Substitutions in a nanobody against a clostridial oxidoreductase

The target is an NADP-dependent oxidoreductase domain-containing protein from Clostridia.

Target sequence: MNEKKFGFGCMRMPVMEPGNQTSFDYDKIEKLFDTFLERGFTYFDTAYTYHGYHAEEAVKKALVERHPRDSFELATKMPLRDFKDEEDLEKIFNEQLNNCGVKYFDFYLLHNMGHNVYAKCEKFHAFSFVQKKKSEGYIKNVGMSFHDVPALLEEILKKYGDCIDFLQLQINYIDWEQPNVQSRKCLEIANKYNKPVIVMEPCKGGTLINVPEAALSLMKGYNSEAWVMYKRSN

Starting nanobody, numbered sequentially along the chain: QVQLVESGGGLVQAGGSLRLSCAASGFTFSTGKAYWYRQAPGKEREWVAAIIFVLRRTEYADSVKGRFTISRDNAKNTVYLQMNSLKPEDTAVYYCYVFKGSSYWGQGTQVTVSA

In silico complex, binder last:
Amino acid sequence: MNEKKFGFGCMRMPVMEPGNQTSFDYDKIEKLFDTFLERGFTYFDTAYTYHGYHAEEAVKKALVERHPRDSFELATKMPLRDFKDEEDLEKIFNEQLNNCGVKYFDFYLLHNMGHNVYAKCEKFHAFSFVQKKKSEGYIKNVGMSFHDVPALLEEILKKYGDCIDFLQLQINYIDWEQPNVQSRKCLEIANKYNKPVIVMEPCKGGTLINVPEAALSLMKGYNSEAWVMYKRSN
Amino acid sequence: QVQLVESGGGLVQAGGSLRLSCAASGFTFSTGKAYWYRQAPGKEREWVAAIIFVLRRTEYADSVKGRFTISRDNAKNTVYLQMNSLKPEDTAVYYCYVFKGSSYWGQGTQVTVSA
């Protein structure tokens, strides 16, 4: 986690029909995944909710069943926004292991962290749940994708920082060189609490930016629209 | 083996209603996900509705929101699609879909909506 790496984001995998997010183009997906691994990259990011709730099963078919388990790092995310009771934690976690065809996740995220999801995390004891799964060997690294104001991020890290190994942040840039005010404050808080950051789809006013040269070369022969980038945090 | 059998299709006048059923064997609808798709003549199959069992969530294509409802009956191991306010453009073969290690499609049931 302490090195600059590029991840493959599975939110926008190739499909046969643009209006049908479940019509996977497996030939293209497999070529992209194979090329990504051949170029020495290993991080794959998916979620329970991506591609009409089909993304995890597509990753099983195109990645997990086709490559040695220790040749890649798999990240997925718990869809807490839709949870209604505490037993949903165990049911969804076990479903995700089966959907992906794995016995453990390298990275597991509390998805779409913000005021509403945080309230559910506290109500259903999600932080202790994921720590238990980590201690049992089902999760190597626990994180959260954070999508709210910096003050909330600091509140969560002050109270639950010992439960969180890393953050996933979207970083928006001003003038292609600086993060905007909200992004800068979240990065500063992450550094303050010593949390490594995975940068998801960096953008300027909603536009994807700063794809590194090596990643651009990798993608020229393939129409991949999603990249998970991360920045090393001290 | 997983088998999916759709029923309940037929001919109906615009503005009418139909209820489709998808009965499963070899698969339980208590966890996981089920879907309805449709295919009109000369078109590709398109997603219509989804039910995500543990999340107690339903999702719909924009073209059917407010008119169609997906539901299930665990005792009968059956998923339903209630179709109200039917339009001629809803005419299609409707398919039940489940993914369980492989893709499983039912044989389809014809829905025809006359003007």

Every structure and outcome described here is a computational prediction, not a measurement.

The first variant changes F to Y at position 99, in CDR3, and its predicted recognition of the target improves over the starting design. The phenylalanine rests against the target's E57. Tyrosine keeps that contact, also touches the target's N99 and hydrogen bonds to its backbone. The added hydroxyl probably anchors a ring that already fits. This variant becomes the working design.

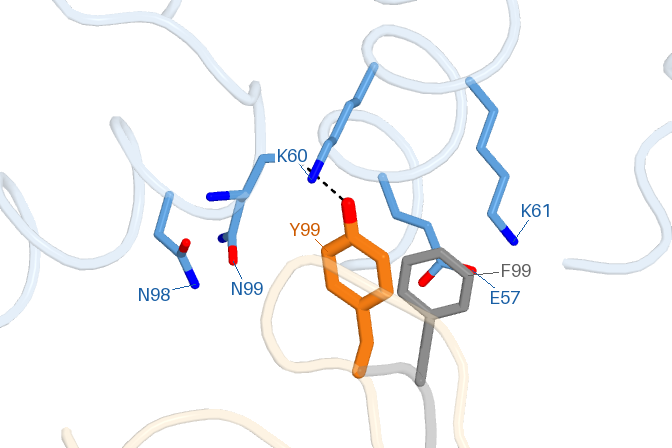
F to Y at position 99, with the old side chain in gray, the new one in orange and target residues, including E57 and N99, in blue. Here and below, any dashes link polar atoms that lie close in one sampled model; some don't hold up in repeat predictions, and the text doesn't count them.

Grafting K to R at position 33, in CDR1, onto the working design loosens its predicted grip on the target. The lysine lies against the target's Y48 and Y53, hydrogen bonds to the Y53 backbone and forms a salt bridge with E95. Arginine keeps the Y53 and E95 interactions and adds a salt bridge to the target's E57, but leaves Y48. The binder's S103 also loses its hydrogen bond to the target's K61. The broader charged group may fit less well, so lysine stays.

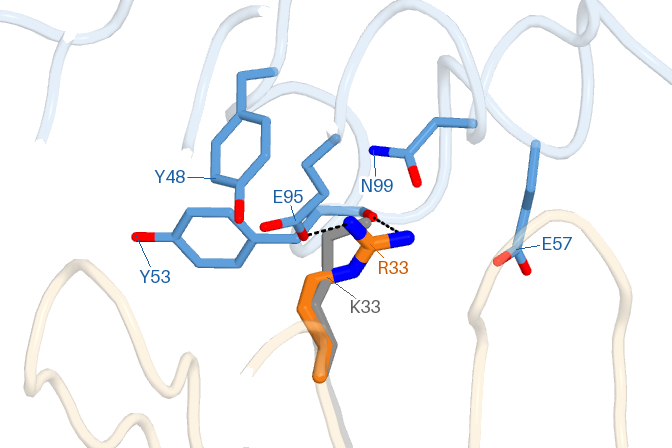
K to R at position 33, with the target's Y48, Y53, E57 and E95.

Relative to the working design, T to I at position 31, in CDR1, is predicted to bind far worse. Neither side chain touches the target steadily, so direct contacts do not explain the result. Elsewhere, the binder's L55 parts from the target's I92, and the binder's Y99 and G101 lose hydrogen bonds to the target's N99 and K60. Threonine may help shape the loop, and it is retained.

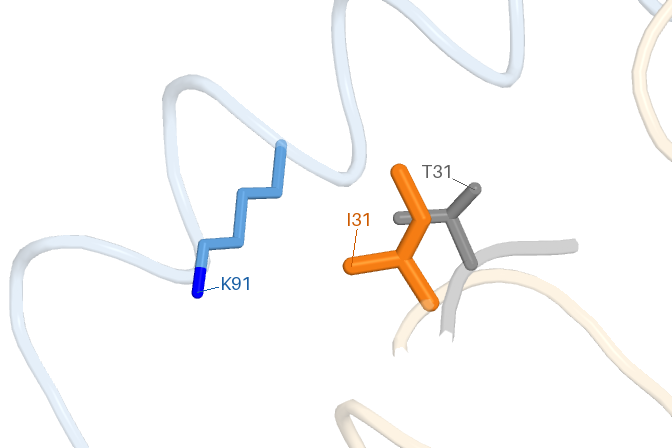
T to I at position 31, with the target's K91.

With the working design as the baseline, Y to S at position 97, in CDR3, lowers predicted affinity. The tyrosine hydrogen bonds to the target's E57, whereas serine makes no lasting contact. The binder's Y35, R56 and S103 also lose polar links to the target. Serine offers a hydroxyl too, but probably cannot carry it far enough, and tyrosine is kept.

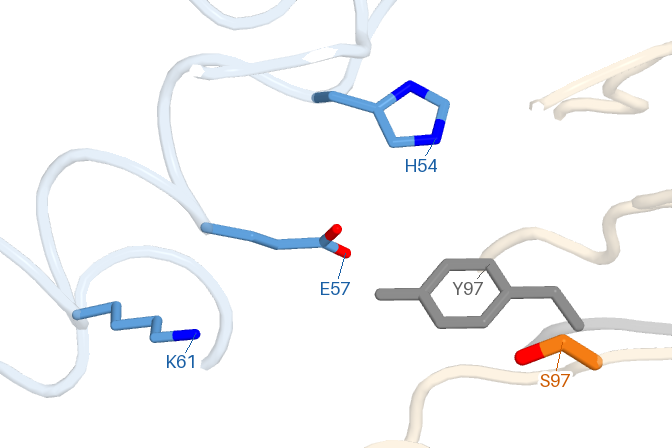
Y to S at position 97, with the target's H54, E57 and K61.

In the variant with R to K at position 57, in CDR2, modelled recognition is better than in the working design. Both residues hydrogen bond to the target's Y53 and lie against its D82, forming a salt bridge there. Since the contacts match, they do not account for the gain, although the smaller charged tip may be easier to accommodate. Lysine is carried forward.

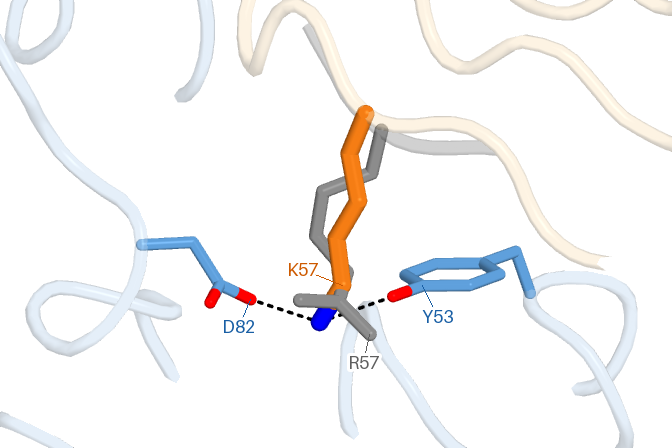
R to K at position 57, with the target's Y53 and D82.

Introducing K to S at position 57 weakens the working design's expected hold on the target. Serine only grazes the target's Y53, giving up the lysine's hydrogen bond to it and the salt bridge with D82. The binder's E59 also stops hydrogen bonding to the target's Y53. The site seems to need both length and positive charge, so lysine remains.

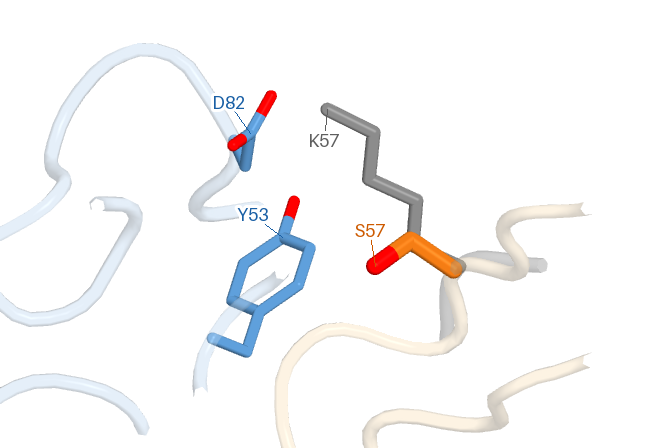
K to S at position 57, with the target's Y53 and D82.

Compared with the working design, K to F at position 33 is predicted to bind much more weakly. Phenylalanine still sits against the target's Y48 and Y53, but lacks the lysine's hydrogen bond to the Y53 backbone and its salt bridge with E95. The binder's R56 gains a backbone hydrogen bond to the target's K84, yet the variant is dropped. Together with the arginine result, this suggests that position 33 needs a positive charge on a slender chain.

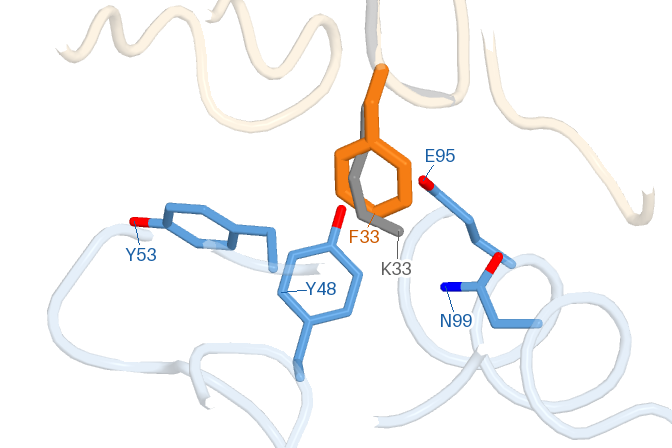
K to F at position 33, with the target's Y48, Y53 and E95.

Against the same baseline, Y to D at position 35, in CDR1, raises computed affinity. The tyrosine leans on the target's H54 and hydrogen bonds to both that residue and the backbone of G52. Aspartate keeps only the hydrogen bond to H54. The binder's Y97 now nestles against the target's E57, while the binder's Y37, L55 and E59 lose hydrogen bonds. These contacts do not fully explain the gain, but a compact carboxylate may suit the histidine while relieving crowding. Aspartate joins the working design.

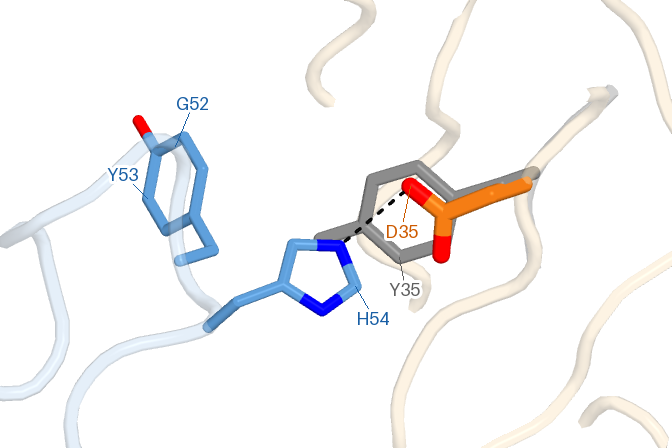
Y to D at position 35, with the target's G52, Y53 and H54.

With K to G at position 57, predicted recognition is poorer than in the working design. Glycine keeps none of the lysine's contacts with the target's Y53 and D82. The binder's K33 also moves from the target's Y53 and E95 toward its H54 and E57. As with serine, removing the long positive side chain appears to unsettle neighboring interactions, and lysine is retained.

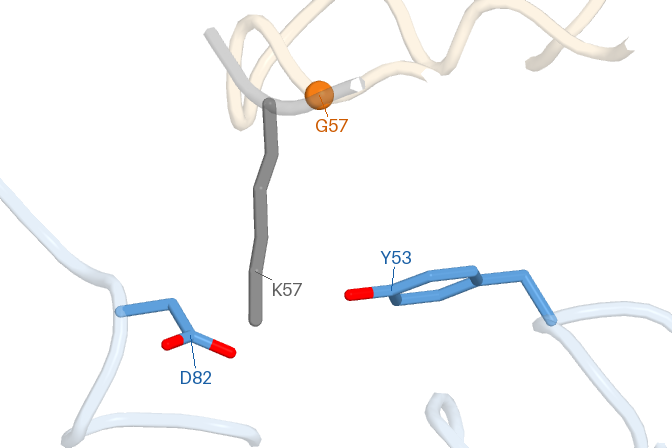
K to G at position 57, with the target's Y53 and D82.

Placing L to W at position 55, in CDR2, on the working design greatly loosens its modelled grip. The leucine fits among the target's Y48, P79, D82, F83 and I92, a largely nonpolar pocket. Tryptophan loses P79, spreads to K84 and D88, and hydrogen bonds to D88 and the D82 backbone. Meanwhile, the binder's V54 separates from the target's D88 and K91, and the binder's R56 no longer lies along the target's K84. The large ring probably gains its contacts by displacing its neighbors, so leucine stays.

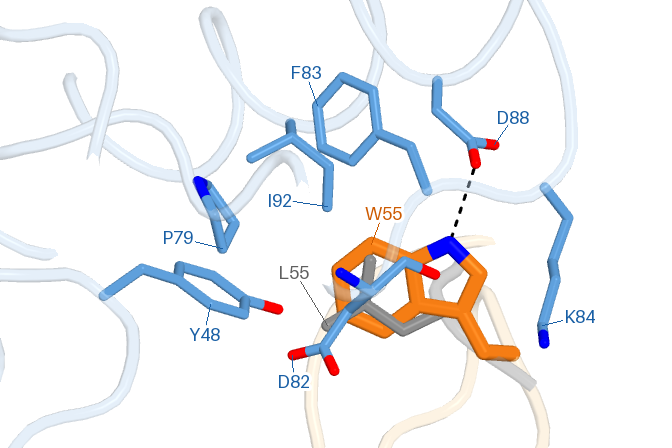
L to W at position 55, with the target's Y48, P79, D82, F83, K84, D88 and I92.

Relative to the working design, Y to H at position 99 is expected to bind far worse. Histidine touches the target's H54 and E57 and hydrogen bonds to E57, but loses the tyrosine's links to N99. The binder's Y97 also lets go of the target's E57, and new hydrogen bonds from CDR2 do not compensate. The shorter ring seems unable to span the site and may compete with its neighbor. The substitution is discarded.

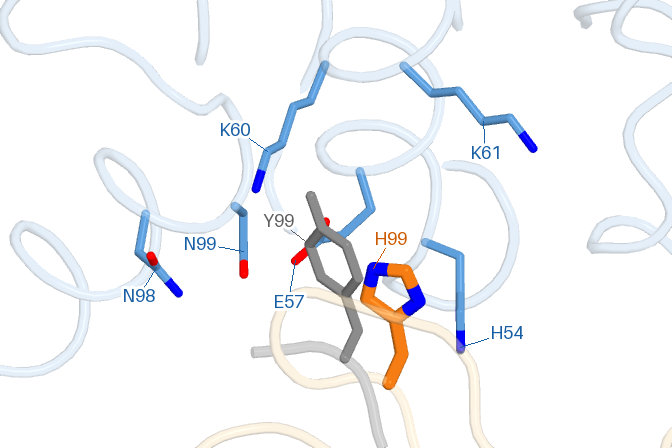
Y to H at position 99, with the target's H54, E57 and N99.

Taking the working design as the baseline, Y to W at position 97 sharply lowers predicted affinity. The tyrosine lies against the target's E57 and hydrogen bonds to it, whereas tryptophan rests on the target's H54 instead. The binder's Y99 also loses contact with the target's N99. With serine faring poorly too, this position appears to need a hydroxyl at tyrosine's reach, and it is left unchanged.

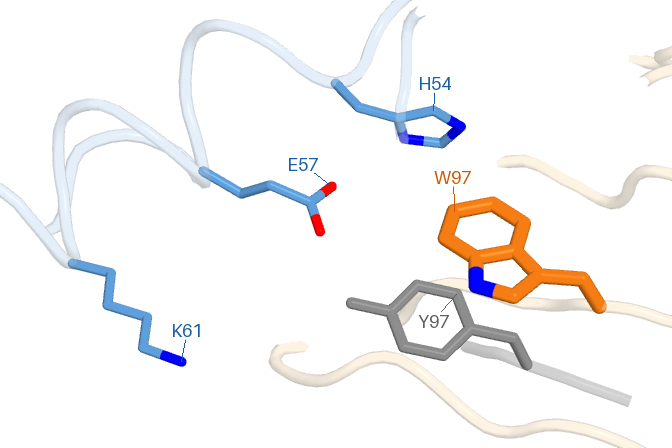
Y to W at position 97, with the target's H54, E57 and K61.

In the variant with Y to Q at position 99, computed recognition is much poorer than in the working design. Glutamine still touches the target's E57 but no longer meets its N99. The binder's Y97 and S103 lose their hydrogen bonds to the target's E57 and K61. A flexible polar chain seems a poor replacement for the rigid ring, so tyrosine stays.

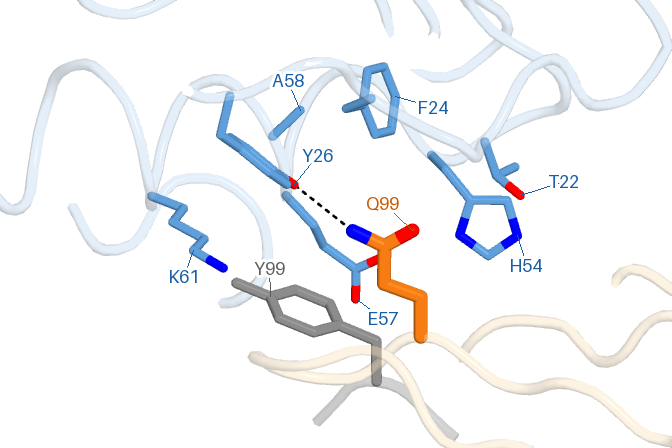
Y to Q at position 99, with the target's F24, H54, E57 and K61.

Grafting G to R at position 32, in CDR1, onto the working design leaves its predicted grip about the same. Glycine hydrogen bonds to the target's E95 through its backbone. Arginine forms salt bridges with the target's E57 and E95 and hydrogen bonds to H54 and the Y53 backbone. However, the nanobody shifts on the target, and its K33, D35 and Y37 lose their polar links to the target's E95, H54 and T22, respectively. Gains and losses seem to cancel, and glycine is kept.

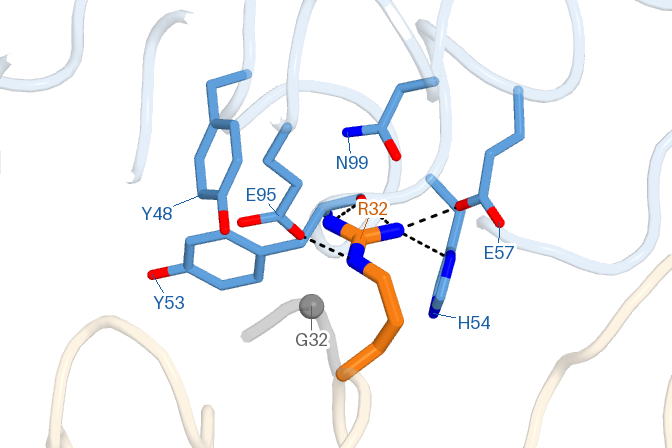
G to R at position 32, with the target's Y53, H54, E57 and E95.

Compared with the working design, Y to L at position 99 is predicted to bind far less tightly. Leucine abandons the tyrosine's partners, the target's E57 and N99, for its F24 and H54. The nanobody settles into a different position, again breaking the polar links made by its K33, D35 and Y37. A nonpolar side chain alone appears insufficient to hold CDR3 in place, and the variant is set aside.

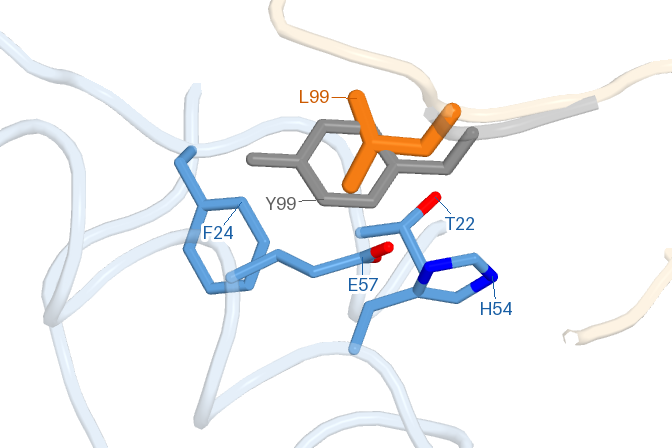
Y to L at position 99, with the previous binder overlaid on the new pose and the target's T22, F24, H54 and E57.

The best design overall combines Y to D at position 35, R to K at position 57 and F to Y at position 99. It is predicted to bind far better than the starting nanobody, and its interface is modelled with confidence.

Final sequence: QVQLVESGGGLVQAGGSLRLSCAASGFTFSTGKADWYRQAPGKEREWVAAIIFVLRKTEYADSVKGRFTISRDNAKNTVYLQMNSLKPEDTAVYYCYVYKGSSYWGQGTQVTVSA

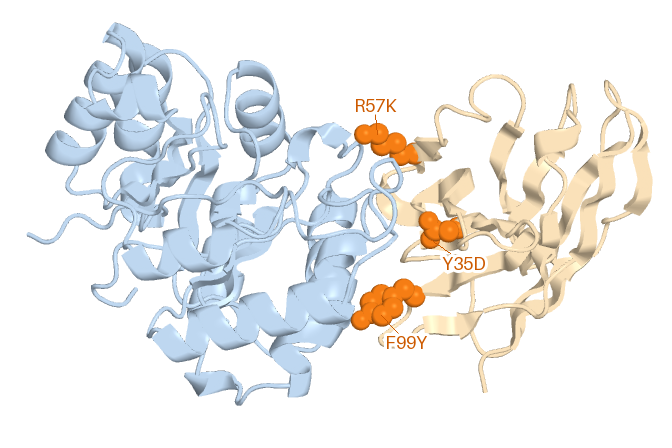
The final complex, with the target in pale blue, the binder in pale orange and the side chains changed from the start as orange spheres.

Against this target, the predictions favor lysines at binder positions 33 and 57, which touch the target's Y53 and pair with its E95 and D82, respectively. They favor a compact aspartate at position 35, facing the target's H54, and leucine at position 55, in the pocket around the target's Y48, F83 and I92. The binder's I52, V54 and R56 support that part of the interface, though no alternatives were tried there. In CDR3, the preference is for tyrosine at both 97 and 99, the first hydrogen bonding to the target's E57 and the second reaching the backbone of its N99.

The predictions argue against tryptophan at binder positions 55 and 97, short side chains at 57 and 97, arginine or phenylalanine at 33, isoleucine at 31 and loss of the tyrosine ring at 99. They favor side chains that fit while leaving their neighbors well placed, since extra contacts at one position can cost as much or more elsewhere.